Client: The target is an actinomycete NAD(P)H dehydrogenase (quinone). What chemical problem does this site pose?

Consultant: Its helices and loops mix hydrophobic side chains with amides and charges of both signs, so a binder must cover greasy surface without stranding polar groups. Every structure here is predicted, and each verdict on binding is computed from those structures, not measured.

Client: The target sequence is MSVVITGATGQLGRLVVEDLLVGGLPADQITATGRDTAKLADLSARGVSTARADFEDPASLKAAFRGADILLLVSSSEVGKRVDQHRNAVEAAEDAGVGHIVYTSVLGATESSLVLAPEHKATEEIILASGLTHTLLRNGWYSENYEQQLHQARETGTLLTSAGAGRVASASRPDYAAAAAAVLRDPAAHADAVYELSGDTAWTFDELAAAMAQALGREVALTNVTPEEHEAVLTGAGLDEGTARFVVGLDTGTREGELSSTTGELSRLIGRPTTPLVETLTTLV

The starting 64-residue minibinder is KYLTFSEAIELFDKRIKDFSPDARQKLSFSFDYWYFFYVFDFDDEFDEEEVEEFIDSFFEKFNR

Each trial mutates the parent, the best binder so far. What does Y2W+F5R do in trial 1?

Consultant: It ranks far lower, with no reliable binding pose. Originally, the binder's loop residue Y2 rests on target K39, and F5, in helix 1, on target E147, Q148 and H151. Arginine may replace that flat ring poorly, but the bulkier tryptophan could also be responsible.

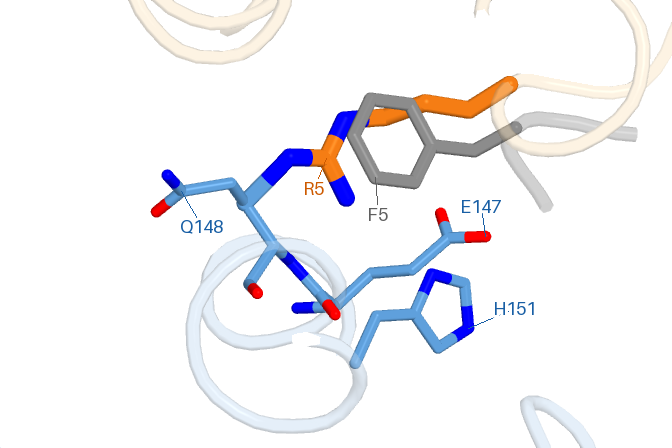
F5R beside target E147, Q148 and H151, with the old side chain gray, the new one orange and target residues blue. In every panel, a dashed line is a polar contact in that particular model; the text follows the consensus of the predictions, so the two can differ.

Client: Trial 2 is I9A+F62E?

Consultant: The modelled interface deteriorates. Alanine in helix 1 still meets target H151, presumably covering less of it, while position 62 in helix 3 loses a faint contact with target D240. The binder's D43 also loses its backbone hydrogen bond with target Q11.

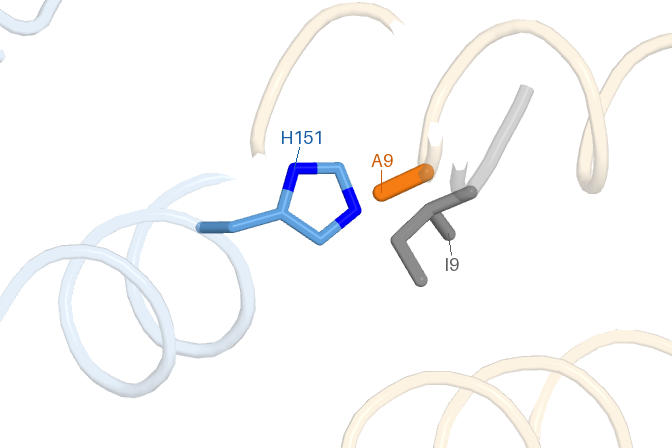
I9A beside target H151.

Client: What about D32E+F37E, both in helix 2, in trial 3?

Consultant: That ranks lower. E32 keeps the hydrogen bonds to target Q148 and Q152 and adds one to H151. But where F37 covers target F246, V247 and L250, glutamate retains only F246 and bonds to T243. Putting charge beside that hydrophobic patch probably costs more than the new bonds repay.

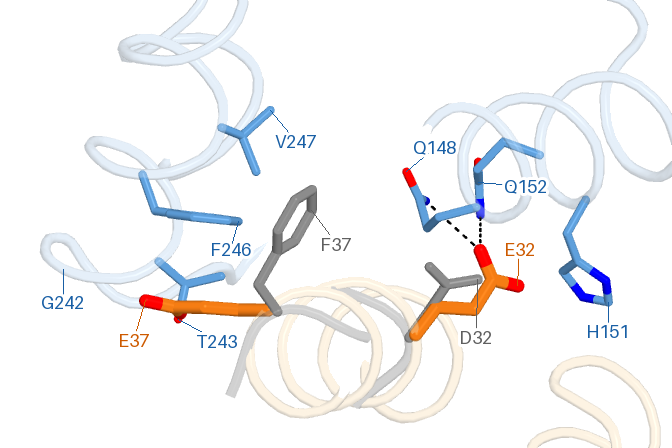
D32E+F37E among target Q148, H151, Q152, T243, F246 and V247.

Client: And F5S+D44L in trial 4?

Consultant: The modelled interface deteriorates sharply, leaving no credible pose. Serine removes the binder's F5 ring, and leucine cannot make the side-chain hydrogen bond from loop residue D44 to target T9. Either loss could matter.

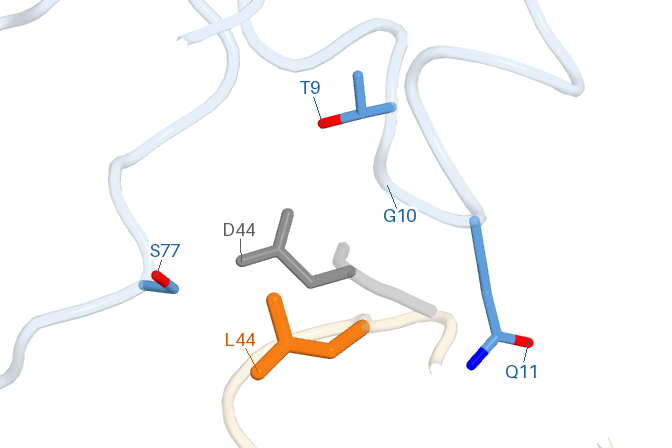
D44L near target T9, G10, Q11 and S77.

Client: How does Y2L+E45L fare in trial 5?

Consultant: It ranks higher and becomes the parent. Both loop positions keep their partners: L2 lies against target K39, and L45 touches target Q11 and bonds to K39 through its backbone, which needs no acid. The binder's D41 gains a salt bridge with target R82, though its E50 nears the like-charged target D36. These contacts don't clearly explain the gain.

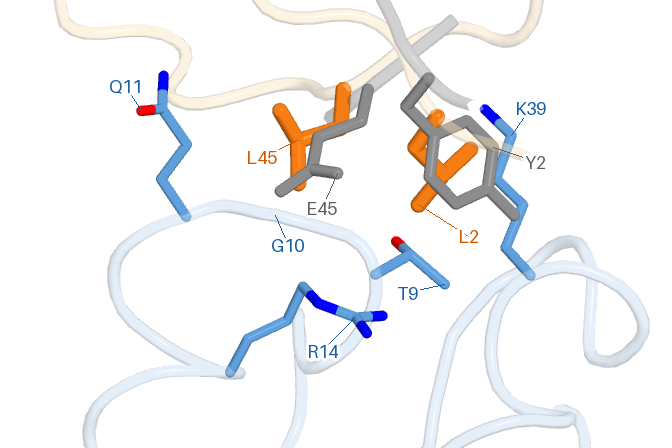
Y2L+E45L with target T9, G10, Q11, R14 and K39.

Client: Trial 6 brings Y33R+D43M. What happens?

Consultant: The design ranks far lower. In helix 2, Y33 lies across target Q148, L234, L239 and V247; arginine bonds to Q148 but loses L234 and brings charge to a greasy surface. Loop residue D43 hydrogen-bonds to the backbone of target Q11 and L12 and pairs with R173, whereas methionine merely touches target S77. Both changes look costly.

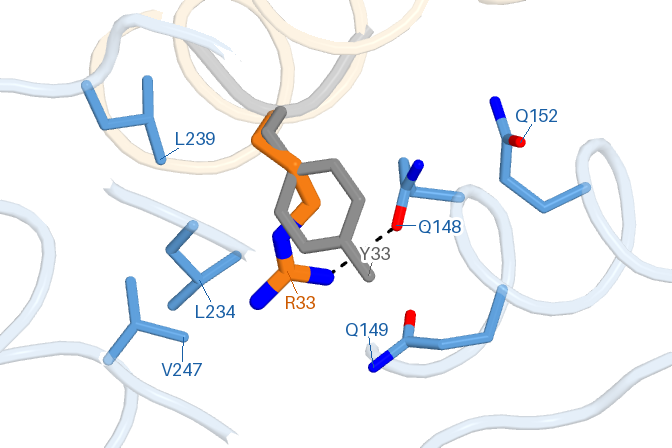
Y33R among target Q148, L234, L239 and V247.

Client: And S6K+F40I in trial 7?

Consultant: The modelled interface improves, and both mutations carry forward. Position 6 in helix 1 still only grazes target E147, and position 40 in helix 2 loses its contact with target N145. Lysine may suit the nearby acid, and binder E50 no longer crowds target D36, but the cause is unclear.

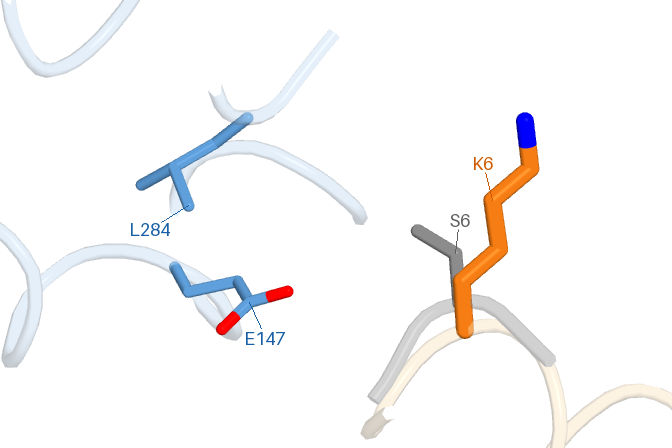
S6K near target E147 and L284.

Client: What comes of F5W+D43A in trial 8?

Consultant: A far lower rank, and the pose shifts. Tryptophan keeps phenylalanine's contacts with target E147 and Q148, but alanine gives up D43's hydrogen bonds to target Q11 and L12 and its salt bridge with R173. That points toward position 43, although the larger ring may contribute.

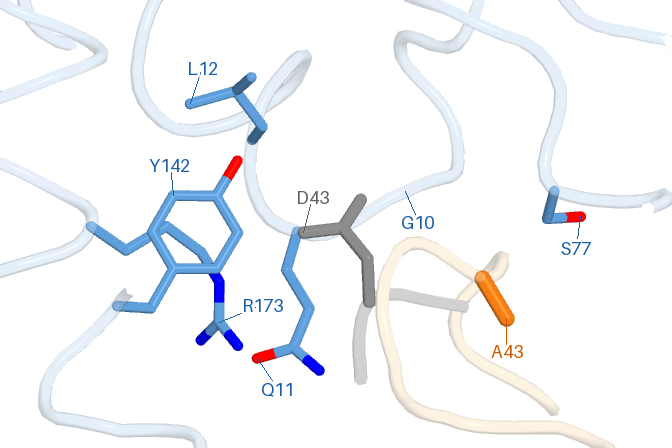
D43A near target G10, Q11, L12 and R173.

Client: Trial 9 is L2Q+F29S?

Consultant: This pair ranks lower. In helix 2, F29 sits against target Q152, L234 and A237, which serine hardly reaches, and Q2 only brushes target K39. Both swaps probably sacrifice useful nonpolar contact.

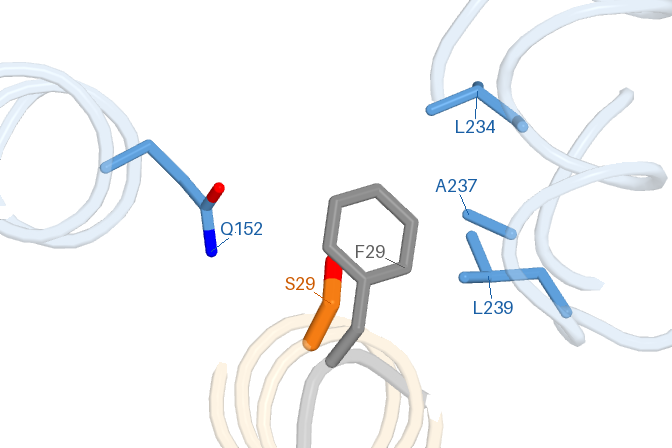
F29S near target Q152, L234, A237 and L239.

Client: What does K6R+D43E do in trial 10?

Consultant: The rank is essentially unchanged, so the parent stays. R6 sits near the like-charged target R154. E43 loses the salt bridge with target R173 but keeps the hydrogen bonds to Q11 and L12. Since the methionine and alanine variants lose both, I infer that holding this backbone matters more than the salt bridge.

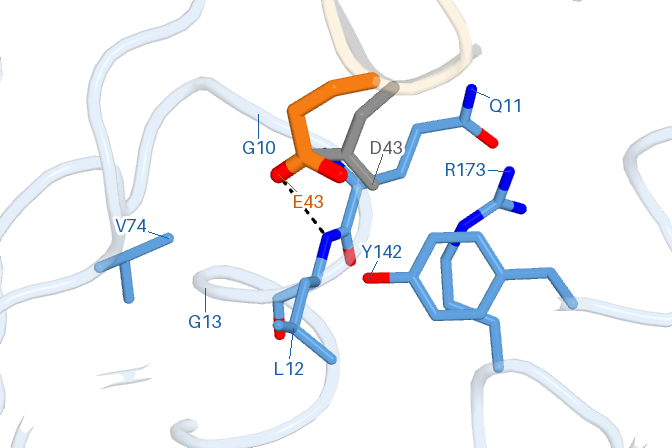
E43 replacing D43 beside target Q11, L12 and R173.

Client: And D13E+S30V+W34K+D41L in trial 11?

Consultant: The modelled interface improves, giving a new parent. In helix 2, L41 trades a salt bridge with target R82 for packing against W141, N145 and F246, whose aromatic rings suit leucine. K34 replaces a marginal tryptophan contact, lying along target L239 and pairing with D240. V30 touches target G238 instead of hydrogen-bonding to it, and E13 in helix 1 skims target H151. The binder's F42 also gains target V79 and F246. Added hydrophobic burial is a plausible reason, but no mutation can be credited alone.

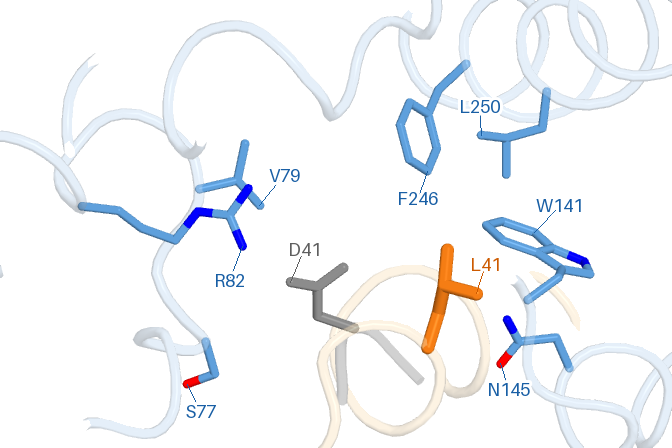
D41L among target V79, R82, W141, N145 and F246.

Client: How about K61R+F62V in trial 12?

Consultant: It ranks about level, and the parent is kept. Neither helix 3 position touches the target consistently, before or after, which may explain the indifference.

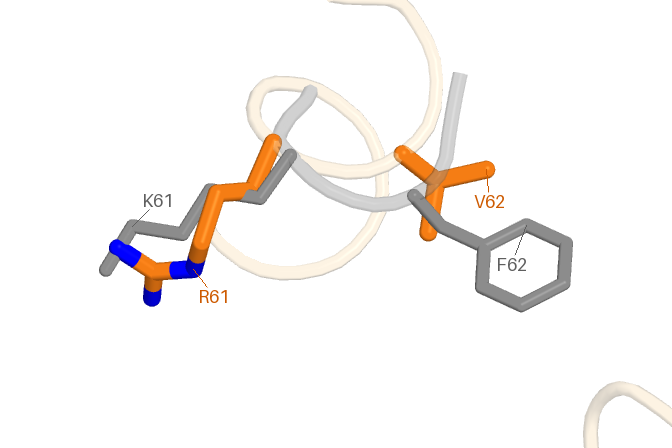
K61R+F62V, with no target residue close enough to draw.

Client: Trial 13 is I9V+V39D?

Consultant: The modelled interface deteriorates badly. V9 still meets target H151, and the binder's position 39 in helix 2 has no stable target contact either way. Yet binder F36, F37 and I40 lose contacts with target E147, L250 and Q11, respectively. Aspartate, a poor helix former, may unsettle helix 2 indirectly.

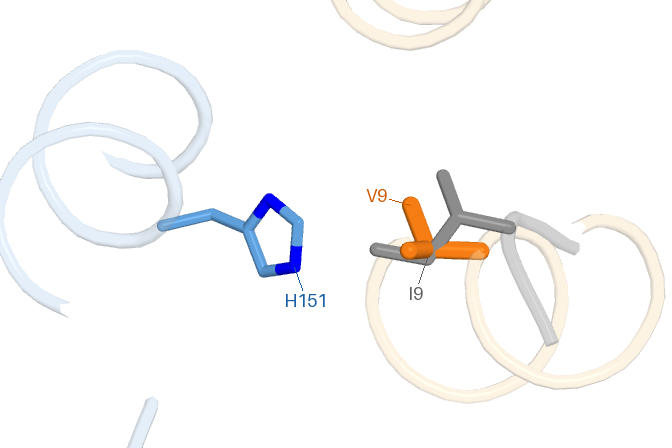
I9V beside target H151.

Client: And F36M+D44E in trial 14?

Consultant: It ranks far below the parent. In helix 2, F36 spans target N145, E147 and Q148; methionine keeps only Q148. E44 retains target S77 and gains a salt bridge with R35, but loses its backbone bond to Q11, as does binder I40. The missing ring, the loosened loop or both may be responsible.

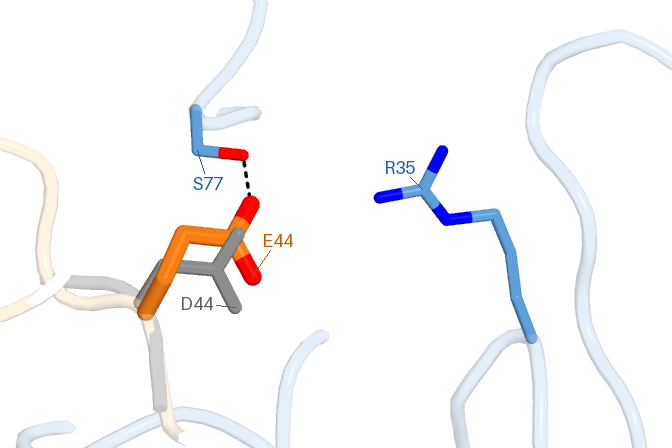
D44E near target R35 and S77.

Client: Which design is best overall?

Consultant: The one from trial 11, combining Y2L+S6K+D13E+S30V+W34K+F40I+D41L+E45L. It ranks far above the start, with a confidently predicted interface.

Its sequence is KLLTFKEAIELFEKRIKDFSPDARQKLSFVFDYKYFFYVILFDDLFDEEEVEEFIDSFFEKFNR

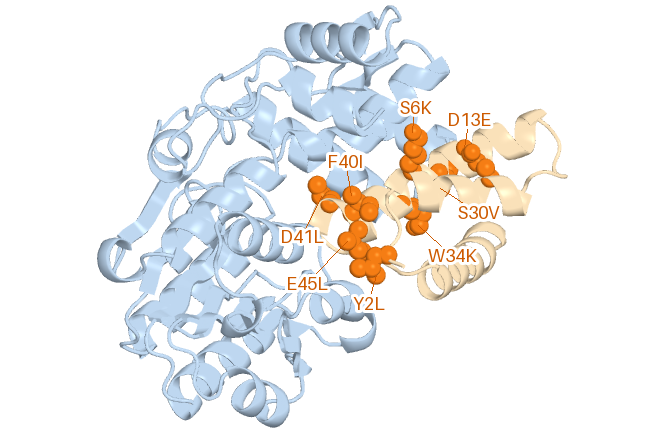
The final complex, with the target pale blue, the binder pale orange and side chains that differ from the start as orange spheres.

Client: So what does this target want from a binder?

Consultant: The predictions favor a hydrophobic face on helix 2: aromatic F29, Y33 and F37 over the target surface formed by L234, L239, F246, V247 and L250, extended by L41 and F42 toward target W141 and V79. Binder F5 and F36 lay rings across target E147 and Q148, I9 covers target H151, and K34 pairs with target D240. In the loops, they favor leucines at binder positions 2 and 45, aspartate or glutamate at 43 to grip the backbone of target Q11 and L12, and aspartate at 44 beside target S77.

Because mutations come in groups, these preferences remain inferences. The predictions argue against shrinking or charging the aromatic residues, removing the acid at binder position 43, or putting aspartate at its position 39, even when new polar contacts appear elsewhere.